Researcher: The target is an anti-sigma factor antagonist from Ignavibacteriota: MNFETKHLDDFTIFQLKEKKLDANISGLVKAEVTLLVKGEGDTNLIIDLNDVEACDSSGLSALLVANRLINAVGGKLAIITSSEKILSLIRITQLHRVLFICADVDAAIKEFNNP

The starting nanobody, numbered sequentially along its chain, is: EVQLVESGGGLVQPGGSLTLSCAASGFTFDVLLMAWYRQAPGKKRELVAGIIGERDPFYMDSVKGRFTISRDNAKNSVYLQMNSLRAEDTAVYYCATVRLRGDTIEQVWGQGTLVTVSS

Here is the predicted structure of the unmutated complex.
């Protein structure tokens, strides 16, 4: 699984460098987020999916697990994507009411600062 | 062809409990997101809770702590345990699933079950 992690003062950016977030990698994404939450001390997380073109139900499971893990430590998760396939899946399921989806890092930081 | 049948709705007093069931047929298990939606009179259908696989539940803030979703793979069924019911929980509750057919996203709905919370 290709990814990069950037640790900043108040949050971490996890950038997935795969074309699809699907059953082939969703378990690895869950594991990596678990390590970030356990080991890093940061409570806010950005999952950057801008390189990701498509997501299936296993990929959605990984995002929901990440959201649960971050919320359990009092943090917020922001998901960055411009993929029409991913956005359509989130909208038809109404998962945007559970997951915070945004266009860029600045929008994510605004959400992290919202009490 | 996936078909969803809800049951367990009824009339209940505020503070009471109900369990909704959703039986799925004609499916390939382990691929689908299964979720509960509700529609109150005069309002849009809204997400309530969902589950991916056996262990990945999620809930809207309005029901978190009061509702519990679970899945029984042997029975191809999803359950919504509703506790501490309030008048605002009155709605028709729909079970839904999402399928991916190639690049097309398909959502499949049940016919709904009515829950009325009234003193």
């Amino acid at each position: 699984m290709n990814f990069e992690t950037k640790h900043l003062d108040d949050f971490t950016i996890f950038q997935l460098k795969e074309k699809k977030l699907d059953a082939n990698i969703s378990g690895l994404v869950k594991a990596e987020v678990t390590l970030l939450v356990k080991g890093e001390g940061d409570t806010n997380l950005i999952i950057d999916l801008n390189d990701v073109e498509a997501c299936d139900s296993s990929g959605l499971s990984a995002l929901l697990v990440a959201n649960r893990l971050i919320n359990a430590v009092g943090g917020k998760l922001a998901i960055i994507t411009s993929s029409e396939k991913i956005l359509s899946l989130i909208r038809i399921t109404q998962l945007h009411r559970v997951l915070f989806i945004c266009a860029d890092v600045d929008a994510a930081i605004k959400e992290f600062n919202n009490p | 062809e996936v078909q969803l049948v809800e049951s367990g709705g009824g009339l209940v007093q505020p503070g009471g409990s109900l369990t909704l069931s959703c039986a799925a047929s004609g499916f390939t298990f382990d691929v689908l997101l299964m979720a509960w939606y509700r529609q109150a009179p005069g309002k849009k259908r809204e997400l309530v809770a969902g589950i991916i696989g056996e262990r990945d539940p999620f809930y809207m803030d309005s029901v978190k702590g009061r509702f519990t979703i679970s899945r029984d793979n042997a029975k191809n069924s999803v359950y919504l345990q509703m506790n501490s019911l309030r008048a605002e929980d009155t709605a028709v509750y729909y079970c839904a699933t999402v399928r991916l057919r190639g690049d097309t996203i398909e959502q499949v709905w049940g016919q709904g079950t009515l829950v009325t919370v009234s003193s």

Modeller: All structures and binding effects here come from computation rather than measurement.

Researcher: The first candidate puts phenylalanine in place of both Arg99 and Leu100 in CDR3. Arg99 has no steady target contact, and Leu100 grazes the target's Cys55. How does it compare with the template, our best design so far?

Modeller: It probably matches the template, which stays. Phe99 finds no steady partner, and Phe100 only brushes the target's Cys55 and Asp56.

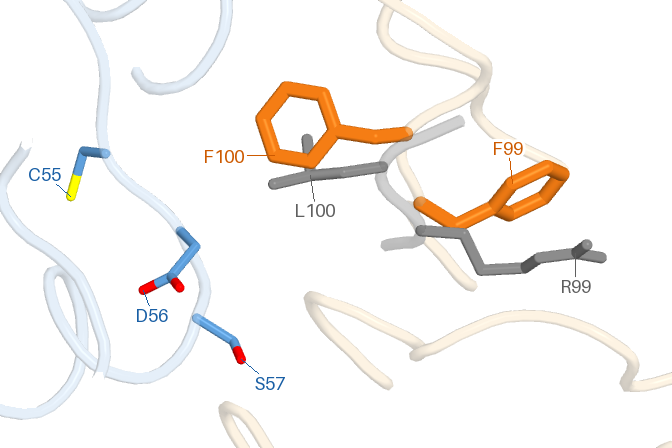
Phenylalanine in place of Arg99 and Leu100, with old side chains gray, new ones orange, and target residues Cys55, Asp56 and Ser57 blue. These views use one predicted model apiece and draw its polar contacts as dashes; only those that persist from model to model count as bonds in the text.

Researcher: Does tyrosine in place of that lightly engaged Leu100 improve the fit?

Modeller: Yes, predicted binding improves, and this becomes the template. Tyr100 hydrogen-bonds to the target's Cys55 backbone and rests against its Asp56. The hydroxyl, which phenylalanine lacks, likely makes the difference.

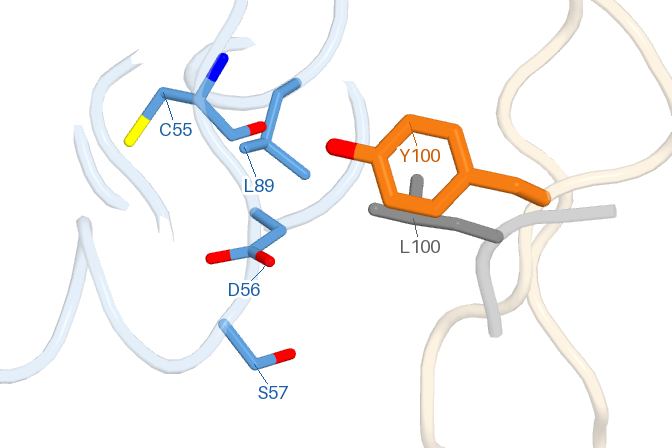
Tyrosine in place of Leu100, with target Cys55, Asp56, Ser57 and Leu89.

Researcher: Pro57 in CDR2 has no steady target contact. Does threonine in its place make the nanobody bind better?

Modeller: Yes, computed binding goes up, so Thr57 is carried forward. It only grazes the target's Arg68, which explains little. Removing proline may let the backbone settle more favorably.

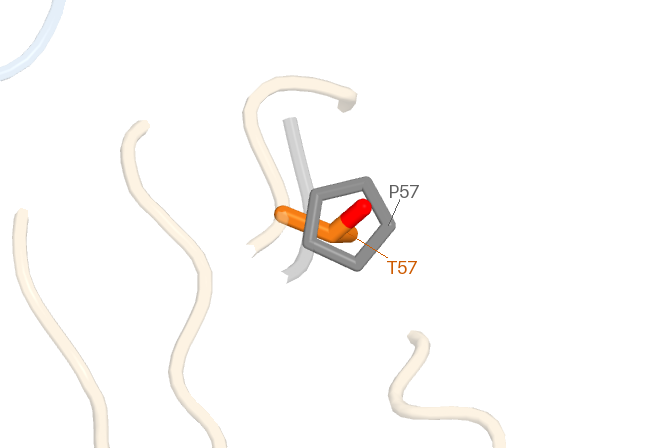
Threonine in place of the binder's Pro57.

Researcher: In CDR1, Leu32 lies against the target's Ser57 and Leu33 against its Thr93. Is binding better with isoleucine in place of Leu32 and aspartate in place of Leu33?

Modeller: No, it is predicted to be far worse, and the candidate cannot be placed reliably on the target. Burying a charge where leucine sat is a plausible cause, though the mutations are not separated here.

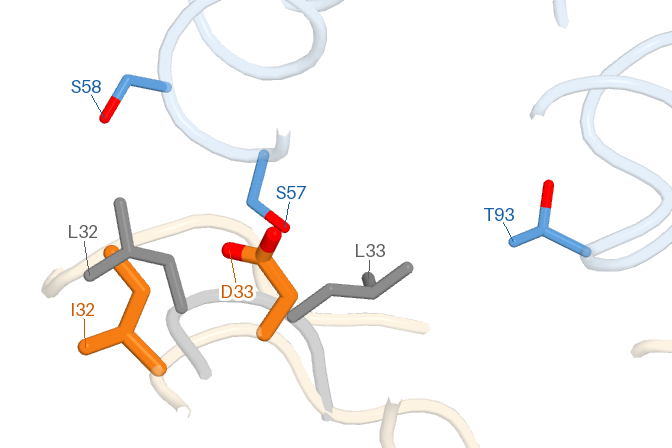
Isoleucine and aspartate in place of Leu32 and Leu33, laid onto the template's pose, with target Ser57, Ser58 and Thr93.

Researcher: I need something at least as good as the template. CDR2's Phe58 contacts the target's Leu64, Leu95 and Val98, while the binder's own Val98, in CDR3, brushes target Ser57 and Thr93. Does tyrosine in place of Phe58, with aspartate in place of Val98, clear that bar?

Modeller: No, it is expected to fall far short. Tyr58 loses the target's Val98, Asp98 only skims target Thr93, and the binder's Leu33 and Tyr37 stop pressing against that threonine. Gains elsewhere, including a salt bridge from binder Glu46 to target Arg97, do not compensate. Either added polar group may suit this largely nonpolar patch poorly.

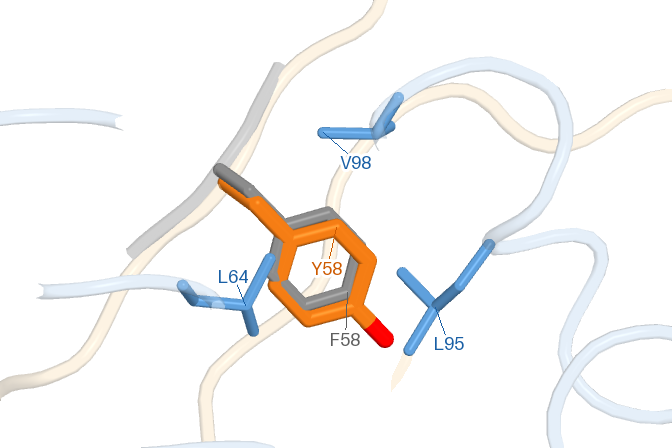
Tyrosine in place of Phe58, with target Leu64, Leu95 and Val98.

Researcher: Evaluate isoleucine in place of Leu32 with valine in place of Ile52. Leu32 meets the target's Ser57, and Ile52, in CDR2, its Ser57, Leu60, Ser61 and Leu64.

Modeller: This candidate probably outperforms the template, and replaces it. Both positions keep their partners, and Ile32 also reaches target Leu89. The binder's Glu46 pairs with target Arg97, its Val98 settles against target Thr93, and its Tyr100 shifts from target Asp56 to Lys85. The new shapes may seat the nanobody more snugly, but neither mutation can be credited alone.

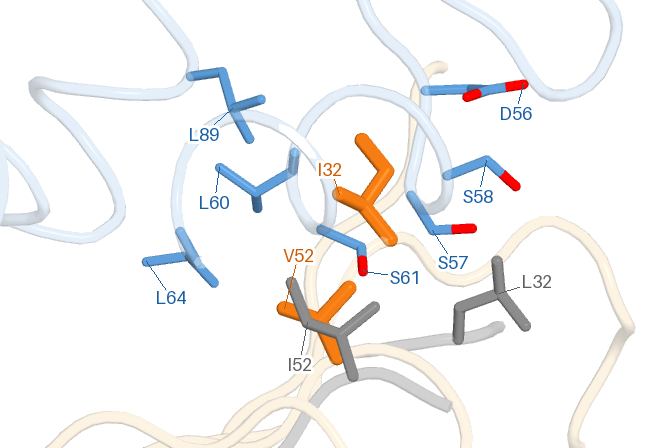
Isoleucine and valine in place of Leu32 and Ile52, with target Ser57, Leu60, Ser61, Leu64 and Leu89.

Researcher: Asp103 in CDR3 just reaches the target's Lys85. Does glutamate in its place improve complementarity?

Modeller: No, modelled binding is essentially unchanged, and the template stays. Glu103 offers the same charge and the same marginal contact.

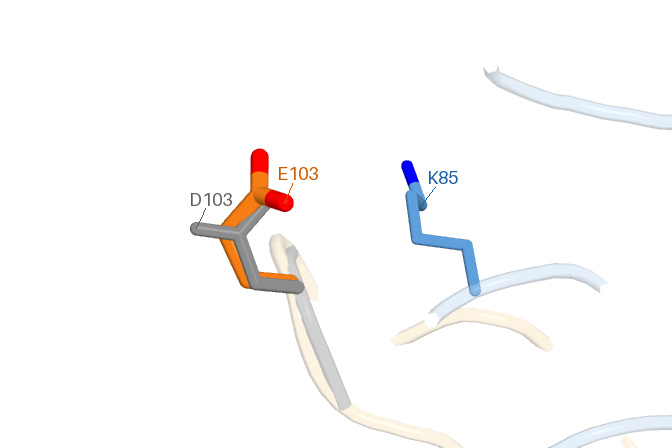
Glutamate in place of Asp103, with target Lys85.

Researcher: Val52 sits against the target's Ser57, Leu60, Ser61 and Leu64, and CDR3's Ile105 against its Ser88, Leu89 and Ile92. Does leucine in place of Val52, with methionine in place of Ile105, help?

Modeller: No, it is predicted to bind far worse. Met105 keeps those partners, while Leu52 loses target Ser61. Leucine's different branching may fit poorly, though methionine could also contribute.

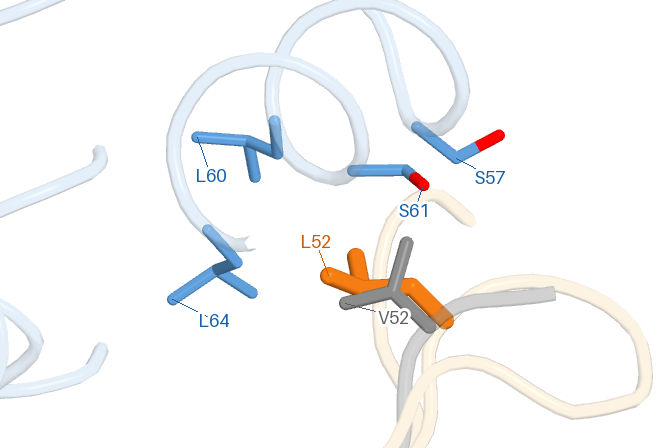
Leucine in place of Val52, with target Ser57, Leu60, Ser61 and Leu64.

Researcher: In CDR3, Asp103 skims the target's Lys85 and Gln107 leans on its Ile92. Is binding better with asparagine in place of Asp103 and serine in place of Gln107, or not?

Modeller: Computed binding is much worse. Asn103 still skims that lysine, but Ser107 hardly reaches the isoleucine. The shorter side chain, the lost negative charge or both may be responsible.

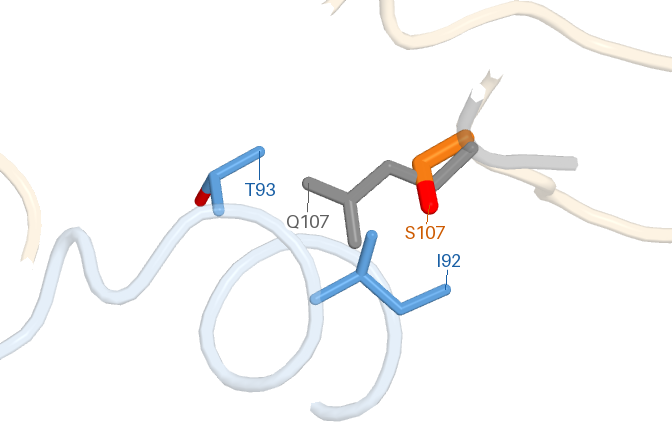
Serine in place of Gln107, with target Ile92 and Thr93.

Researcher: The binder's Val98 rests on the target's Thr93. Is isoleucine in its place at least as good?

Modeller: No, it is expected to fall short. Ile98 only brushes target Ser57, Leu89 and Thr93, and the binder loses packing against target Leu64, Lys85 and Ser88. The extra bulk may nudge the surfaces apart.

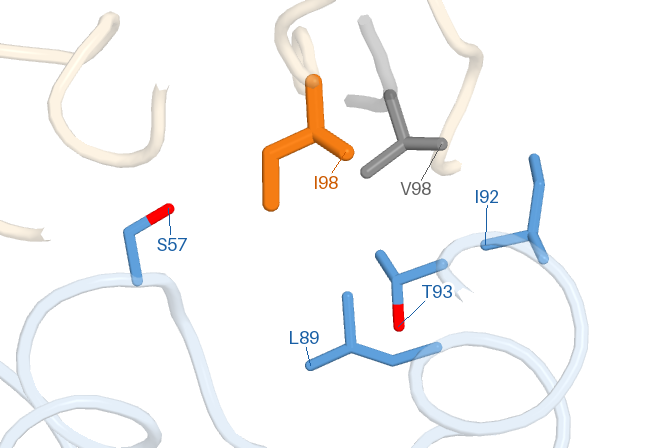
Isoleucine in place of the binder's Val98, with target Ser57, Leu89, Ile92 and Thr93.

Researcher: In the current template, Thr57's backbone hydrogen-bonds to the target's Arg68. How does serine in its place compare?

Modeller: It probably matches the template, so Thr57 stays. Ser57 has no steady target contact, suggesting the earlier gain owes more to losing proline than to that bond.

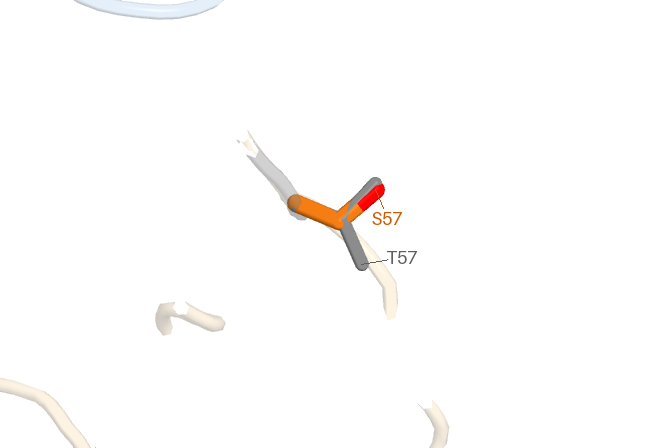
Serine in place of the binder's Thr57.

Researcher: Val31 in CDR1 grazes the target's Ser57. Does isoleucine in its place improve the fit?

Modeller: No, predicted binding is about the same, and the template stands. Ile31 touches that serine just as lightly, so the added carbon apparently finds little to do.

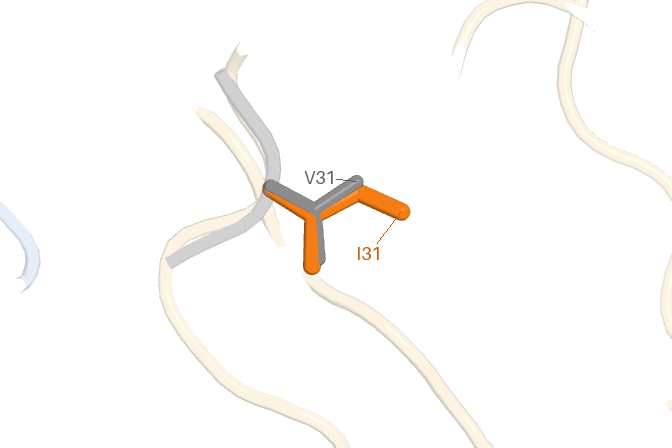
Isoleucine in place of the binder's Val31.

Researcher: The binder's Ile32 contacts target Ser57 and Leu89. Its Tyr100 hydrogen-bonds to the backbones of target Cys55 and Lys85, and lies against that lysine. Does serine in place of Ile32, with tryptophan in place of Tyr100, strengthen binding?

Modeller: No, modelled binding is worse. Ser32 merely brushes target Ser57, and Trp100 meets target Asp56 and Leu89 without either hydrogen bond. Packing against target Leu60, Leu64 and Thr93 also loosens. Losing either isoleucine's bulk or tyrosine's hydroxyl could explain it.

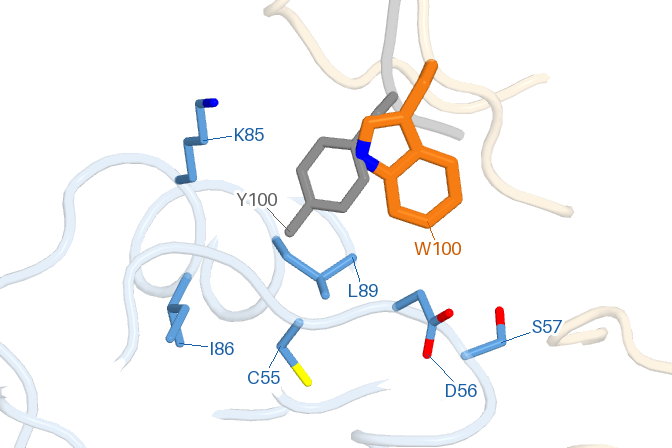
Tryptophan in place of Tyr100, with target Cys55, Asp56, Lys85 and Leu89.

Researcher: Is binding better with phenylalanine in place of Ile32, which spans the target's Ser57 and Leu89?

Modeller: No, it is predicted to be far worse. Phe32 keeps the serine but loses the leucine, and other binder residues lose packing against target Leu60, Ser61 and Thr93. The ring is probably too bulky here.

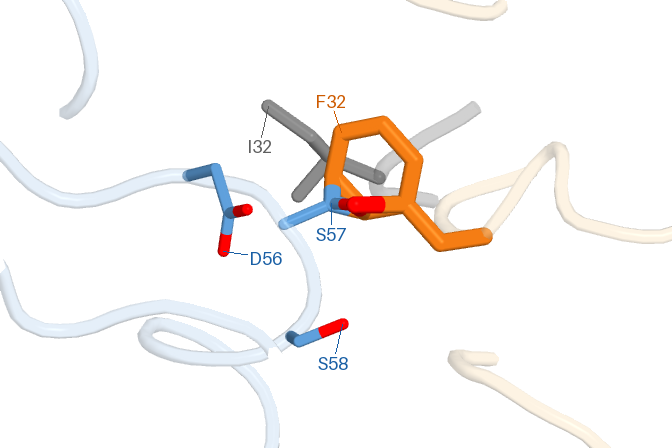
Phenylalanine in place of Ile32, with the old binder laid onto the new pose, beside target Asp56, Ser57 and Ser58.

Researcher: Take leucine in place of Val52 alone, where valine contacts the target's Ser57, Leu60, Ser61 and Leu64. Does that at least equal the template?

Modeller: No, computed binding falls short. Leu52 loses target Ser61 and Leu64, although the binder's Ile32 gains a backbone hydrogen bond to target Ser57. Valine and isoleucine both branch next to the backbone, which may suit this helical surface. The larger drop in the earlier pairing suggests that Met105 adds its own cost.

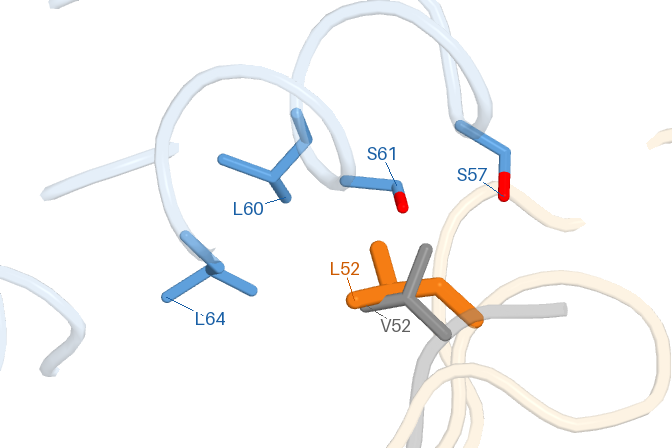
Leucine in place of Val52, beside target Ser57, Leu60, Ser61 and Leu64.

Researcher: Evaluate glutamine in place of the binder's Val98 with valine in place of Gln107. The old residues rest on the target's Thr93 and Ile92, respectively.

Modeller: It probably underperforms the template by a wide margin. No dependable bound arrangement emerges, so contacts cannot explain it. Gln98 may be too large and polar, or Val107 too short.

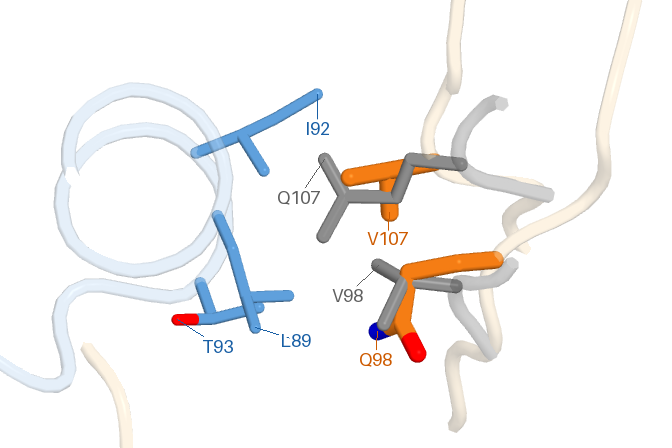
Glutamine and valine in place of the binder's Val98 and Gln107, laid onto the template's pose, with target Leu89, Ile92 and Thr93.

Researcher: Which design is best overall?

Modeller: The one with isoleucine in place of Leu32, valine in place of Ile52, threonine in place of Pro57 and tyrosine in place of Leu100. Its interface is confidently modelled, and it is predicted to bind far better than the start: EVQLVESGGGLVQPGGSLTLSCAASGFTFDVILMAWYRQAPGKKRELVAGIVGERDTFYMDSVKGRFTISRDNAKNSVYLQMNSLRAEDTAVYYCATVRYRGDTIEQVWGQGTLVTVSS

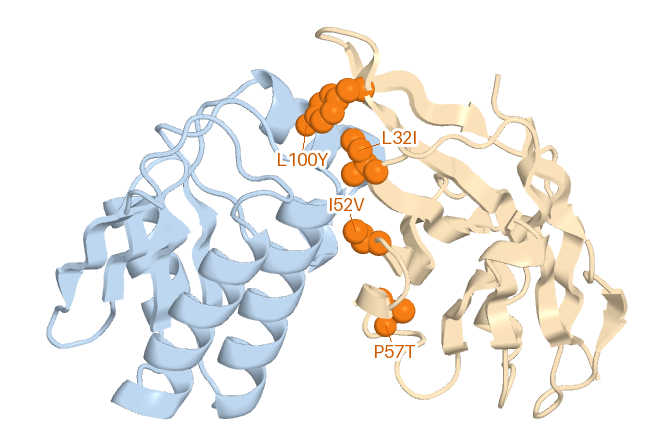
The final complex, with the target pale blue, the binder pale orange and the side chains that differ from the start as orange spheres.

Researcher: What does this target want from a binder?

Modeller: The predictions favor closely fitted nonpolar side chains against its helices. The binder's Ile32 meets target Ser57 and Leu89, its Val52 and Phe58 cover the patch around target Leu64, its Leu33 and Val98 meet target Thr93, and its Ile105 joins the long Gln107 against target Ile92.

Polar contacts complete the interface. The predictions favor tyrosine at binder position 100 for bonding to the target's backbone, and threonine or serine over proline at 57. The binder's Asp56 and Glu46 pair with target Arg68 and Arg97, while framework residues Tyr37, Arg45 and Leu47 hydrogen-bond around target Thr93 and Gln94, though no candidate tests these five.

The predictions disfavor phenylalanine at binder position 32, leucine at 52 and even slightly more bulk at 98. Less certainly, because the evidence comes from paired mutations, they also argue against aspartate at 33 or 98 and a shortened side chain at 107.